Mutating a minibinder against a Pseudomonadota methyltransferase domain-containing protein

The target sequence, possibly a single domain of the protein: MLSHAEVQAVGNPPFSCLDAGCGEGYYLRQLVDAATDTQPLSLMGLDISKWAVLAAAKQDAKQMPLSSWVVGSNAHLPVQTGTLDSVLCMFGFPVVSEFARVLKTEGVLLQVEAGTNHLRELREVIYPTLKPERSTETEVPEGFTHHSRERVSYSLALNGSEEIADLLAMTPHLYRASAEGRARAAALDVLNVTVDVHVAQWRRL

The starting 72-residue minibinder: DDDDVVIYIADFDDDDPKILLDDDYYAVELPPGALLVIPKDKELRKEYREELKENGWLDDDDDDDDLLELLR

This is the structural model for those sequences.
Amino acid sequence: MLSHAEVQAVGNPPFSCLDAGCGEGYYLRQLVDAATDTQPLSLMGLDISKWAVLAAAKQDAKQMPLSSWVVGSNAHLPVQTGTLDSVLCMFGFPVVSEFARVLKTEGVLLQVEAGTNHLRELREVIYPTLKPERSTETEVPEGFTHHSRERVSYSLALNGSEEIADLLAMTPHLYRASAEGRARAAALDVLNVTVDVHVAQWRRL
Amino acid sequence: DDDDVVIYIADFDDDDPKILLDDDYYAVELPPGALLVIPKDKELRKEYREELKENGWLDDDDDDDDLLELLR
Repeated sequence: MLSHAEVQAVGNPPFSCLDAGCGEGYYLRQLVDAATDTQPLSLMGLDISKWAVLAAAKQDAKQMPLSSWVVGSNAHLPVQTGTLDSVLCMFGFPVVSEFARVLKTEGVLLQVEAGTNHLRELREVIYPTLKPERSTETEVPEGFTHHSRERVSYSLALNGSEEIADLLAMTPHLYRASAEGRARAAALDVLNVTVDVHVAQWRRL
Repeated sequence: DDDDVVIYIADFDDDDPKILLDDDYYAVELPPGALLVIPKDKELRKEYREELKENGWLDDDDDDDDLLELLR
């Protein structure tokens, strides 16, 4: 097994990743959990929401600090040009020019967006009228080339109000839910939701 | 200094290297260890203040001086 010293001996720098719109840090924590000891990580989570970033930092401090947590705007990333291996935009607001600026040549933008049916059952509980969603097809962003594109769909059972509340806290729909909608969701014991997402990886030219 | 944030790039003997913060930003440490970045460029702060207002950081009538007070 390669050690940190062996990585240094071959001159490989740590893998760097920015989660642009990181929320409370769920996806960066999953990346850390999936990482092996043979690939050191350099992570930053950025979100404009004060409460999300403070929550992410608080959770990270409890588990030993693994990431930098930054309150800032995707429109003005506080990162030097051409320095990142990867950018995550997970259900976020993409600012393609900034993502292109901060990524190294051959760096990867991972973009995840909601599909037509994503969390439909939860949205039906929260909102009194469910508006039809339009299909959106992600075009190759300027400054990138296609690497991969995939649609992922499956059913997920949420058992107990805690799991439902956790999902609400992780989703963009929280900003639009009324107190009444949140109360309806919190009253549920069980909810089966549809995961329906588009996953795209774009390679920086 | 409270007005500056140092984000370390760990040397090759460190297991926890950090992404380097762009020198064009002020940064303020927020308990419990998060950072708030504020562009040094006054024109970028105009757009940034509007986004901060939309996200509850500033009141609708706050100006650039109110934003810079966060550096203290």

The site centred on a target strand containing Trp69, Val70 and Val71, which paired with the binder's second strand through backbone hydrogen bonds. A binder loop lay across target Pro14, Ser42, Met44 and Pro78 to Gln80, while the binder's first helix faced target Ile48, Ser73 and His76. The binder also reached a target helix carrying Lys50, Leu54, Ala57 and Lys58. All structures and outcomes here were computed, and nothing was measured. Each trial mutated the incumbent, meaning the best binder design up to that point.

Trial 1, p.Leu20Ile, was predicted to be harmless, with no real gain. Both side chains rested against target Gln80 from the binder loop, although the pose shifted. Leucine and isoleucine differ only in where they branch, which seemed to matter little here. The starting design remained the incumbent.

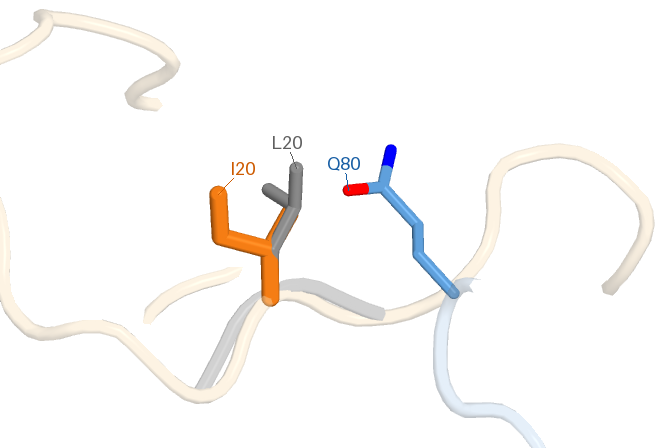
The p.Leu20Ile mutation beside target Gln80, with the old side chain in gray, the new one in orange and the target in blue. In every panel, a dashed line is a polar contact in that particular model; only those that persist from model to model count as bonds in the text.

Trial 2 combined p.Leu21Gln, p.Val37Ile and p.Glu51Asp, and was expected to give a weaker binder. Binder Leu21 had touched target Pro78, strand residue Val37 had sat against target Val70 and Pro78, and helix residue Glu51 had hydrogen bonded to target Ser73. The variant could not be placed reliably, so lost hydrophobic contact, crowding and a shorter reach were only candidate explanations. It was dropped.

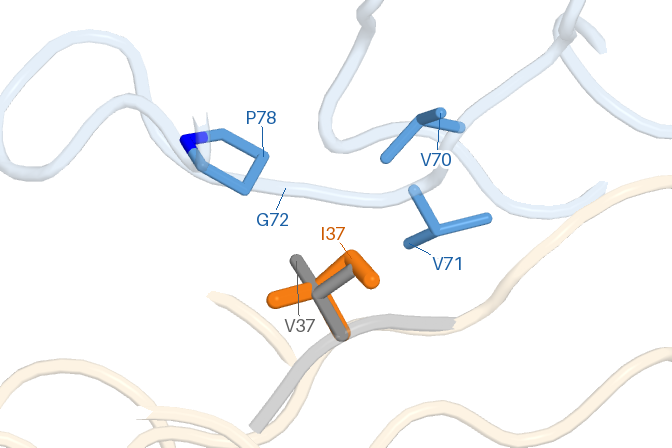
The p.Val37Ile mutation with target Val70, Val71, Gly72 and Pro78.

In trial 3, p.Asp13Tyr with p.Tyr48Asn was predicted to be harmful and was not kept. Binder Asp13, in a loop, had no consistent target contact, whereas helix residue Tyr48 had lain over target Gly72 and Ser73. Losing that broad ring seemed the likelier cause, but there was no dependable pose to confirm it.

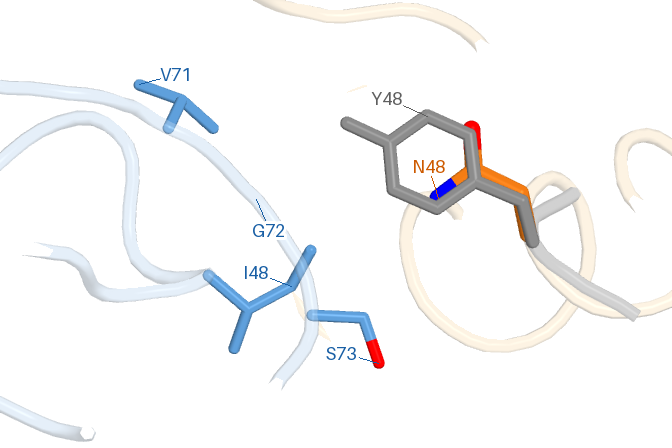
The p.Tyr48Asn mutation near target Ile48, Val71, Gly72 and Ser73.

Trial 4, p.Pro32Ser, was predicted to be helpful and became the incumbent. The loop proline had pressed against target Ala57 and Lys58, while serine only grazed target Leu54 and Ala57. The pose moved, and binder Tyr48 gained hydrogen bonds to the backbone of target Ser73 and His76, though binder Tyr25 and Leu30 lost some packing. Removing proline's backbone constraint may have let the binder settle better elsewhere.

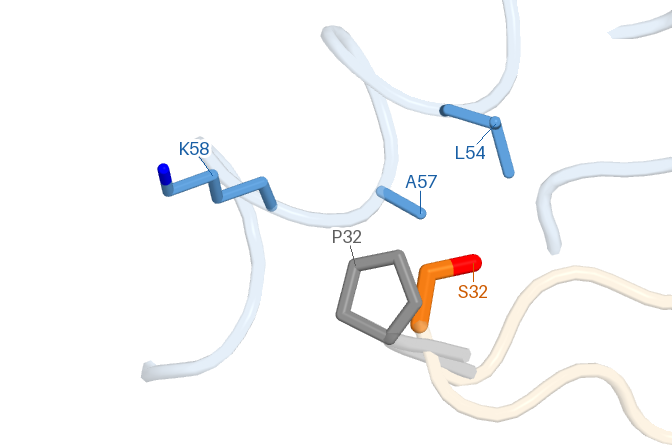
The p.Pro32Ser mutation facing target Leu54, Ala57 and Lys58.

Trial 5 paired p.Tyr25Leu with p.Glu51Thr and was expected to give a much weaker binder. Tyr25, on the binder's first strand, had hydrogen bonded to the backbone of target His76 and touched target Pro78. Binder Glu51 had contacted target Ile48 and Ser73. Leucine lacks a hydroxyl and threonine is short, so either could have broken a polar link, but the new pose was too uncertain to tell. The incumbent stayed.

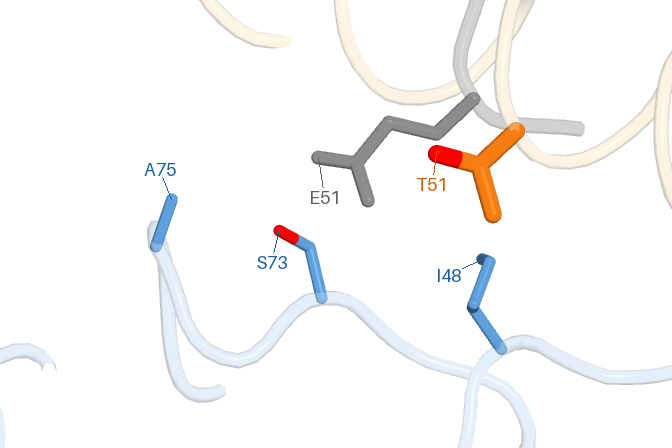
The p.Glu51Thr mutation, laid onto the earlier design's pose, with target Ile48, Ser73 and Ala75.

With p.Pro17Glu and p.Val37Ala, trial 6 was expected to give a stronger binder, and both were carried forward. In a shifted pose, binder Glu17 kept the backbone hydrogen bond to target Ser42 and added contact with target Pro14. Binder Ala37 gave up target Val70 but still paired with target Val71 and touched target Pro78. A freer loop or a less crowded strand could have been responsible.

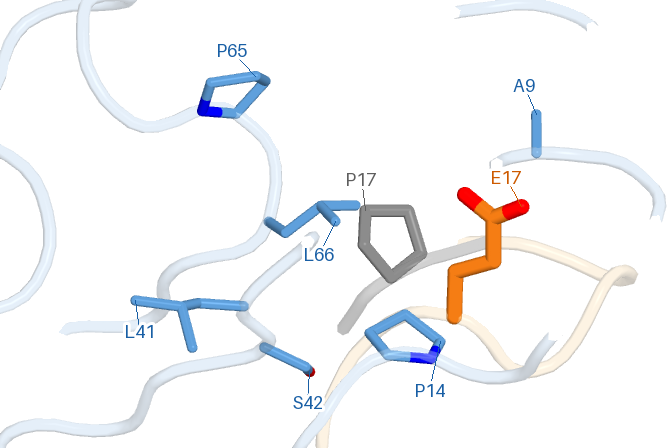
The p.Pro17Glu mutation among target Pro14, Ser42, Pro65 and Leu66.

Trial 7 introduced p.Asp22Trp, p.Tyr25Ser and p.Glu47Tyr, a set predicted to be very harmful. Binder Trp22 reached target Met44 but lost aspartate's backbone pairing with target Pro78. Neither binder Ser25 nor Tyr47 kept its predecessor's hydrogen bond to target His76, and binder Ile19 came away from target Ser42 as the pose changed. New aromatic packing apparently could not repay those losses, and the set was discarded.

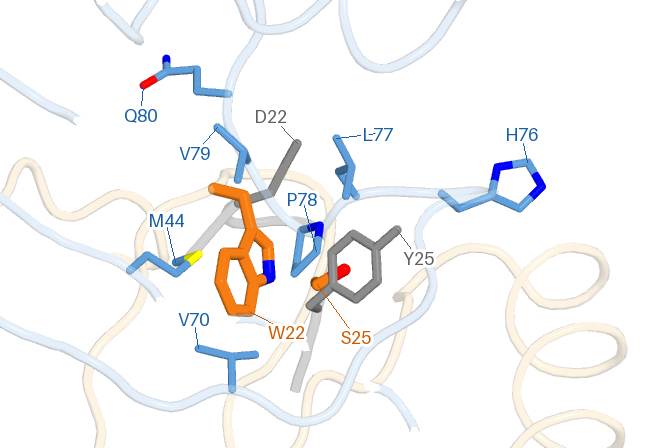
The p.Asp22Trp and p.Tyr25Ser mutations with target Met44, Val70 and His76 to Gln80.

In trial 8, p.Lys18Tyr was predicted to be very harmful, leaving the incumbent in place. The loop lysine had leaned on target Leu66, whereas tyrosine merely brushed target Ser42. The pose shifted, separating binder Glu17 from target Pro14 and binder Asp22 from target Gln80. Lysine's flexible hydrocarbon stem can serve as a packing surface, and a rigid ring probably could not lie the same way.

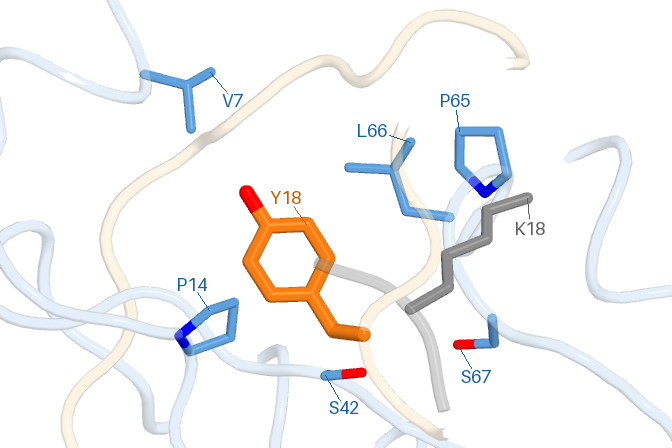
The p.Lys18Tyr mutation near target Pro14, Ser42 and Leu66.

Trial 9, p.Ser32Asn, was predicted to be harmless but did not displace the incumbent. Asparagine kept serine's contact with target Ala57 and added target Lys58. Proline had touched that same pair, which suggested that backbone freedom mattered more here than contact with the target helix.

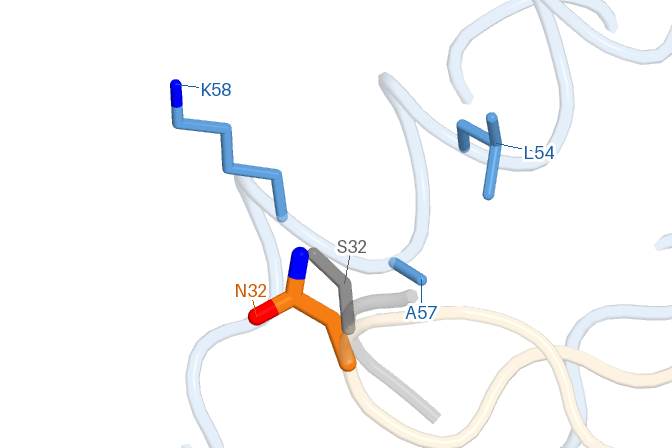
The p.Ser32Asn mutation beside target Leu54, Ala57 and Lys58.

Trial 10 made p.Asp22Tyr and p.Leu44Asp, and the result was expected to be a weaker binder. Binder Tyr22 still touched target Val79 and Gln80 but no longer paired with the backbone of target Pro78. Binder Asp44 sat against target His76, as leucine had. With the pose altered, binder Glu17 and Lys18 lost their contacts too, so a ring at position 22 may have dislodged the loop. Neither mutation was kept.

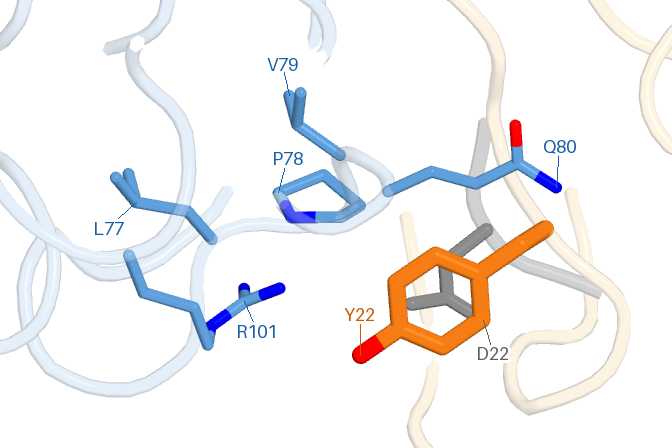
The p.Asp22Tyr mutation with target Leu77 to Gln80 and Arg101.

For trial 11, p.Glu17Trp, p.Lys18Met and p.Leu35Val were together predicted to be very harmful and were dropped. Binder Trp17 left target Pro14 and Ser42 for target Ser68, and binder Met18 did not hold target Leu66. Binder Val35 preserved the strand pairing with target Trp69 and Val71. The damage seemed to lie in a rearranged loop, since binder Ile19 also left target Ser16 and Ser42 while binder Leu20 moved onto target Met44 and Gln80.

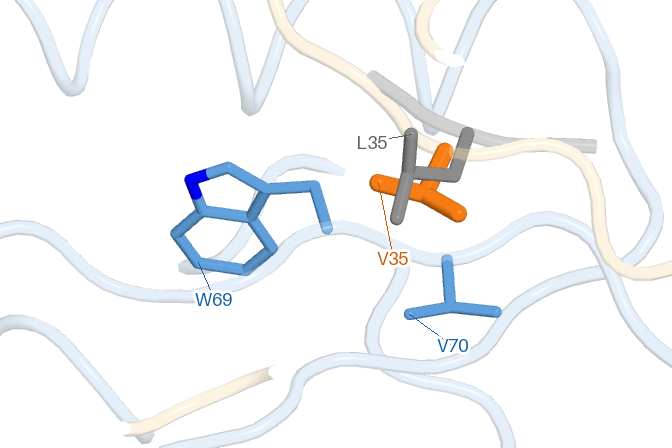
The p.Leu35Val mutation alongside target Trp69 and Val70.

Trial 12, p.Leu20Pro with p.Trp57Phe, was expected to give a stronger binder and became the incumbent. Binder position 20 made only glancing contact before and after. Binder Phe57, in a loop, stayed against target Lys50 and Val71 but lost tryptophan's hydrogen bond to the backbone of target Ile48. In the shifted pose, binder Tyr48 bonded to the backbone of target Val71 instead of Ser73 and His76. These contacts did not clearly explain the gain.

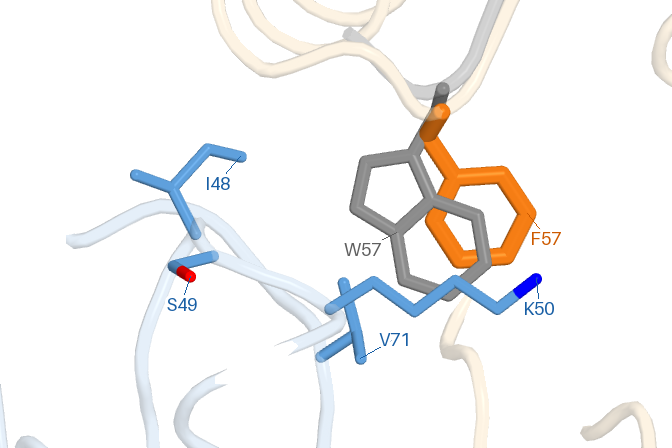
The p.Trp57Phe mutation among target Ile48, Ser49, Lys50 and Val71.

In trial 13, p.Leu21Phe and p.Ala34Val were expected to make a much weaker binder. Light contacts became firmer ones, with binder Phe21 against target Met44, Val70 and Pro78, and binder Val34 against target Val53, Leu54 and Trp69. However, binder Pro31 and Ser32 lost target Leu54 and Ala57, respectively. Added bulk may have wedged that stretch away from the target helix. The incumbent was unchanged.

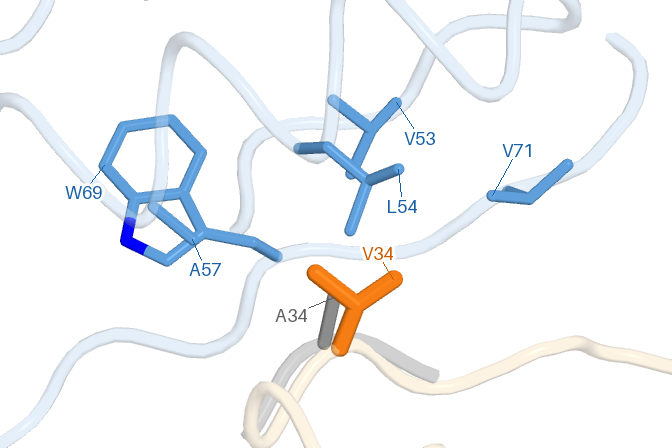
The p.Ala34Val mutation facing target Val53, Leu54, Ala57 and Trp69.

Trial 14 combined p.Ala34Val with p.Leu35Ile, was predicted to be very harmful, and was set aside. Binder Ile35 maintained the strand pairing. Binder Val34 pressed on target Val53 and Leu54, and binder Pro31 and Ser32 again lost their hold on the helix. The repeated pattern suggested that position 34 had little room beyond alanine, although valine was never tried alone.

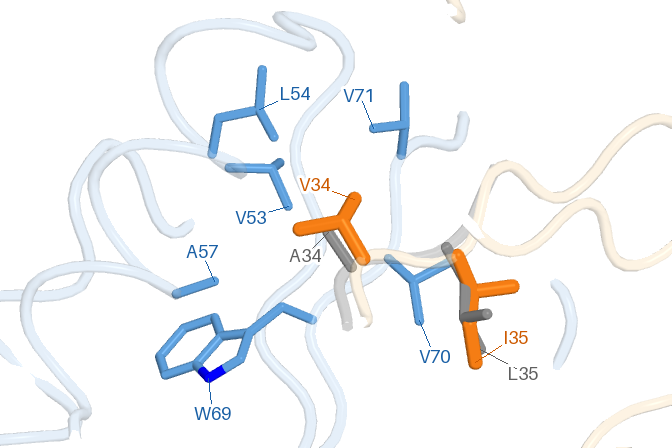
The p.Ala34Val and p.Leu35Ile mutations with target Val53, Leu54, Ala57 and Trp69 to Val71.

Trial 15 brought together p.Glu17Phe, p.Leu21Phe and p.Leu44Ile, which were predicted to be helpful and were all carried forward. Binder Phe17 retained the contacts with target Pro14, Ser42 and Leu66, and binder Ile44 stayed on target His76. Binder Phe21 settled onto target Met44, Val70 and Pro78, which leucine had only skimmed, and binder Asp22 gained a salt bridge to target Arg101. The rings plausibly suited these nonpolar patches, though no mutation could be credited alone. Seeing Phe21 accommodated also strengthened the case against Val34 in trial 13.

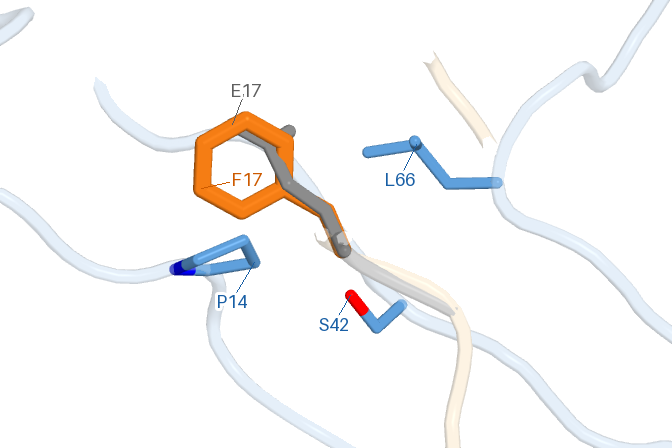
The p.Glu17Phe mutation near target Pro14, Ser42 and Leu66.

With p.Leu30Met and p.Leu35Lys, trial 16 was expected to give a weaker binder and was not adopted. Binder Met30 made fuller contact than leucine, reaching target Lys50, Leu54 and Val71. Binder Lys35 kept the strand pairing but lost target Val70, and binder Tyr48 lost the bonds it had regained to the backbone of target Ser73 and His76. A charge beside the nonpolar target Val70 may have been the problem.

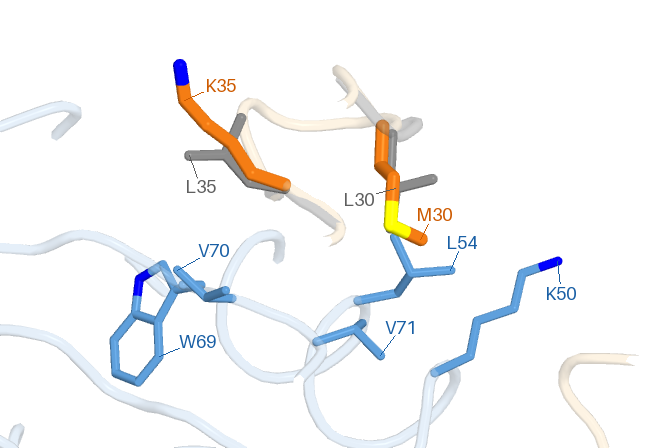
The p.Leu35Lys and p.Leu30Met mutations with target Lys50, Leu54 and Trp69 to Val71.

Trial 17, p.Asp23Glu with p.Leu30Ile, was predicted to be harmless, and the incumbent stood. Binder position 23 lost a faint contact with target Gln80, while binder Ile30 sat more firmly on target Leu54 than leucine had. Both were conservative swaps at lightly engaged positions, which probably explained the lack of effect.

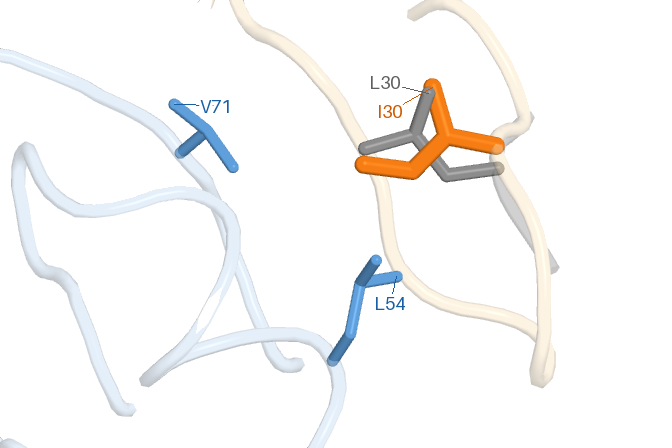
The p.Leu30Ile mutation beside target Leu54 and Val71.

In trial 18, p.Ile7Leu and p.Glu47Asp were expected to leave the binder neither stronger nor weaker, and were not retained. Binder position 7 had no lasting target contact either way. Binder Asp47 lost glutamate's packing against target His76 but kept the hydrogen bond, so the shorter acid appeared sufficient.

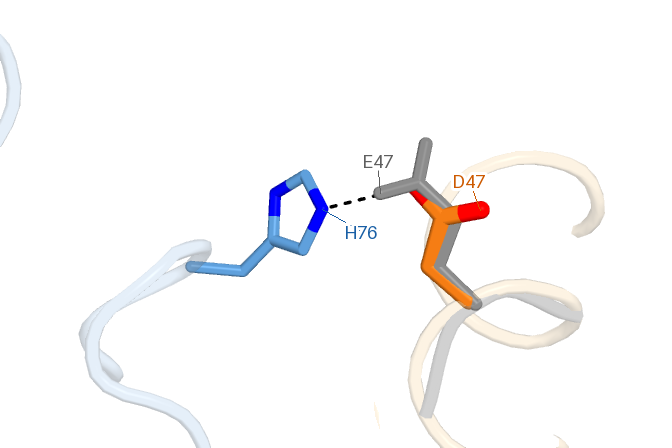
The p.Glu47Asp mutation next to target His76.

The best design overall came from trial 15 and was expected to be a much stronger binder than the start, with a confidently predicted interface. Relative to the start it carried p.Pro17Phe, p.Leu20Pro, p.Leu21Phe, p.Pro32Ser, p.Val37Ala, p.Leu44Ile and p.Trp57Phe.

Its sequence: DDDDVVIYIADFDDDDFKIPFDDDYYAVELPSGALLAIPKDKEIRKEYREELKENGFLDDDDDDDDLLELLR

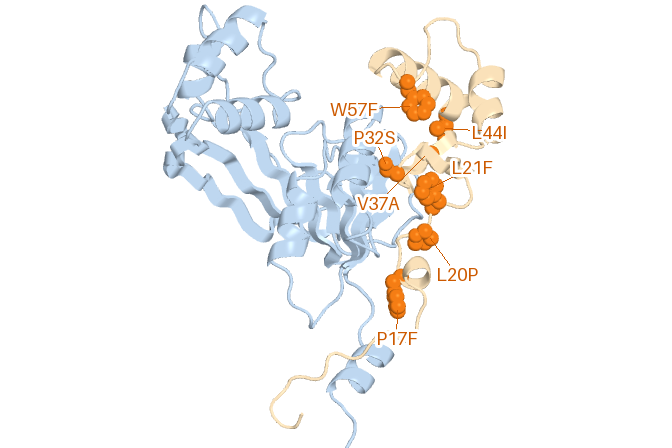
The whole final complex, with the target in pale blue, the binder in pale orange and the side chains that differ from the start as orange spheres.

The predictions favored a binder that paired its backbone at positions 35 and 37 with target Trp69 and Val71, using alanine at 34 and 37 and leucine at 35 to cover target Val70. In the binder loop, they favored hydrophobic side chains at 17, 19 and 21, with Phe17 on target Pro14 and Leu66, Ile19 across target Ser42 to Met44, and Phe21 on target Met44, Val70 and Pro78. Binder Lys18 supplied a flexible stem against target Leu66, and binder Asp22 a backbone bond to target Pro78 and a charge for target Arg101.

Around target Ser73 and His76, the favored binder side chains could hydrogen bond: tyrosines at 25 and 48, either acid at 47, and glutamate at 51. A small polar residue suited binder position 32, and the best design used phenylalanine at 57 against target Lys50 and Val71.

The clearest binder residues to avoid were tyrosine at 18 and proline at 32, each isolated by a single mutation. Less directly, the combined mutations argued against aromatics at 22, valine at 34, lysine at 35, tryptophan at 17, and replacing Tyr25, Tyr48 or Glu51. Extra local packing was not enough by itself, and the predictions often disfavored it when neighboring contacts were lost.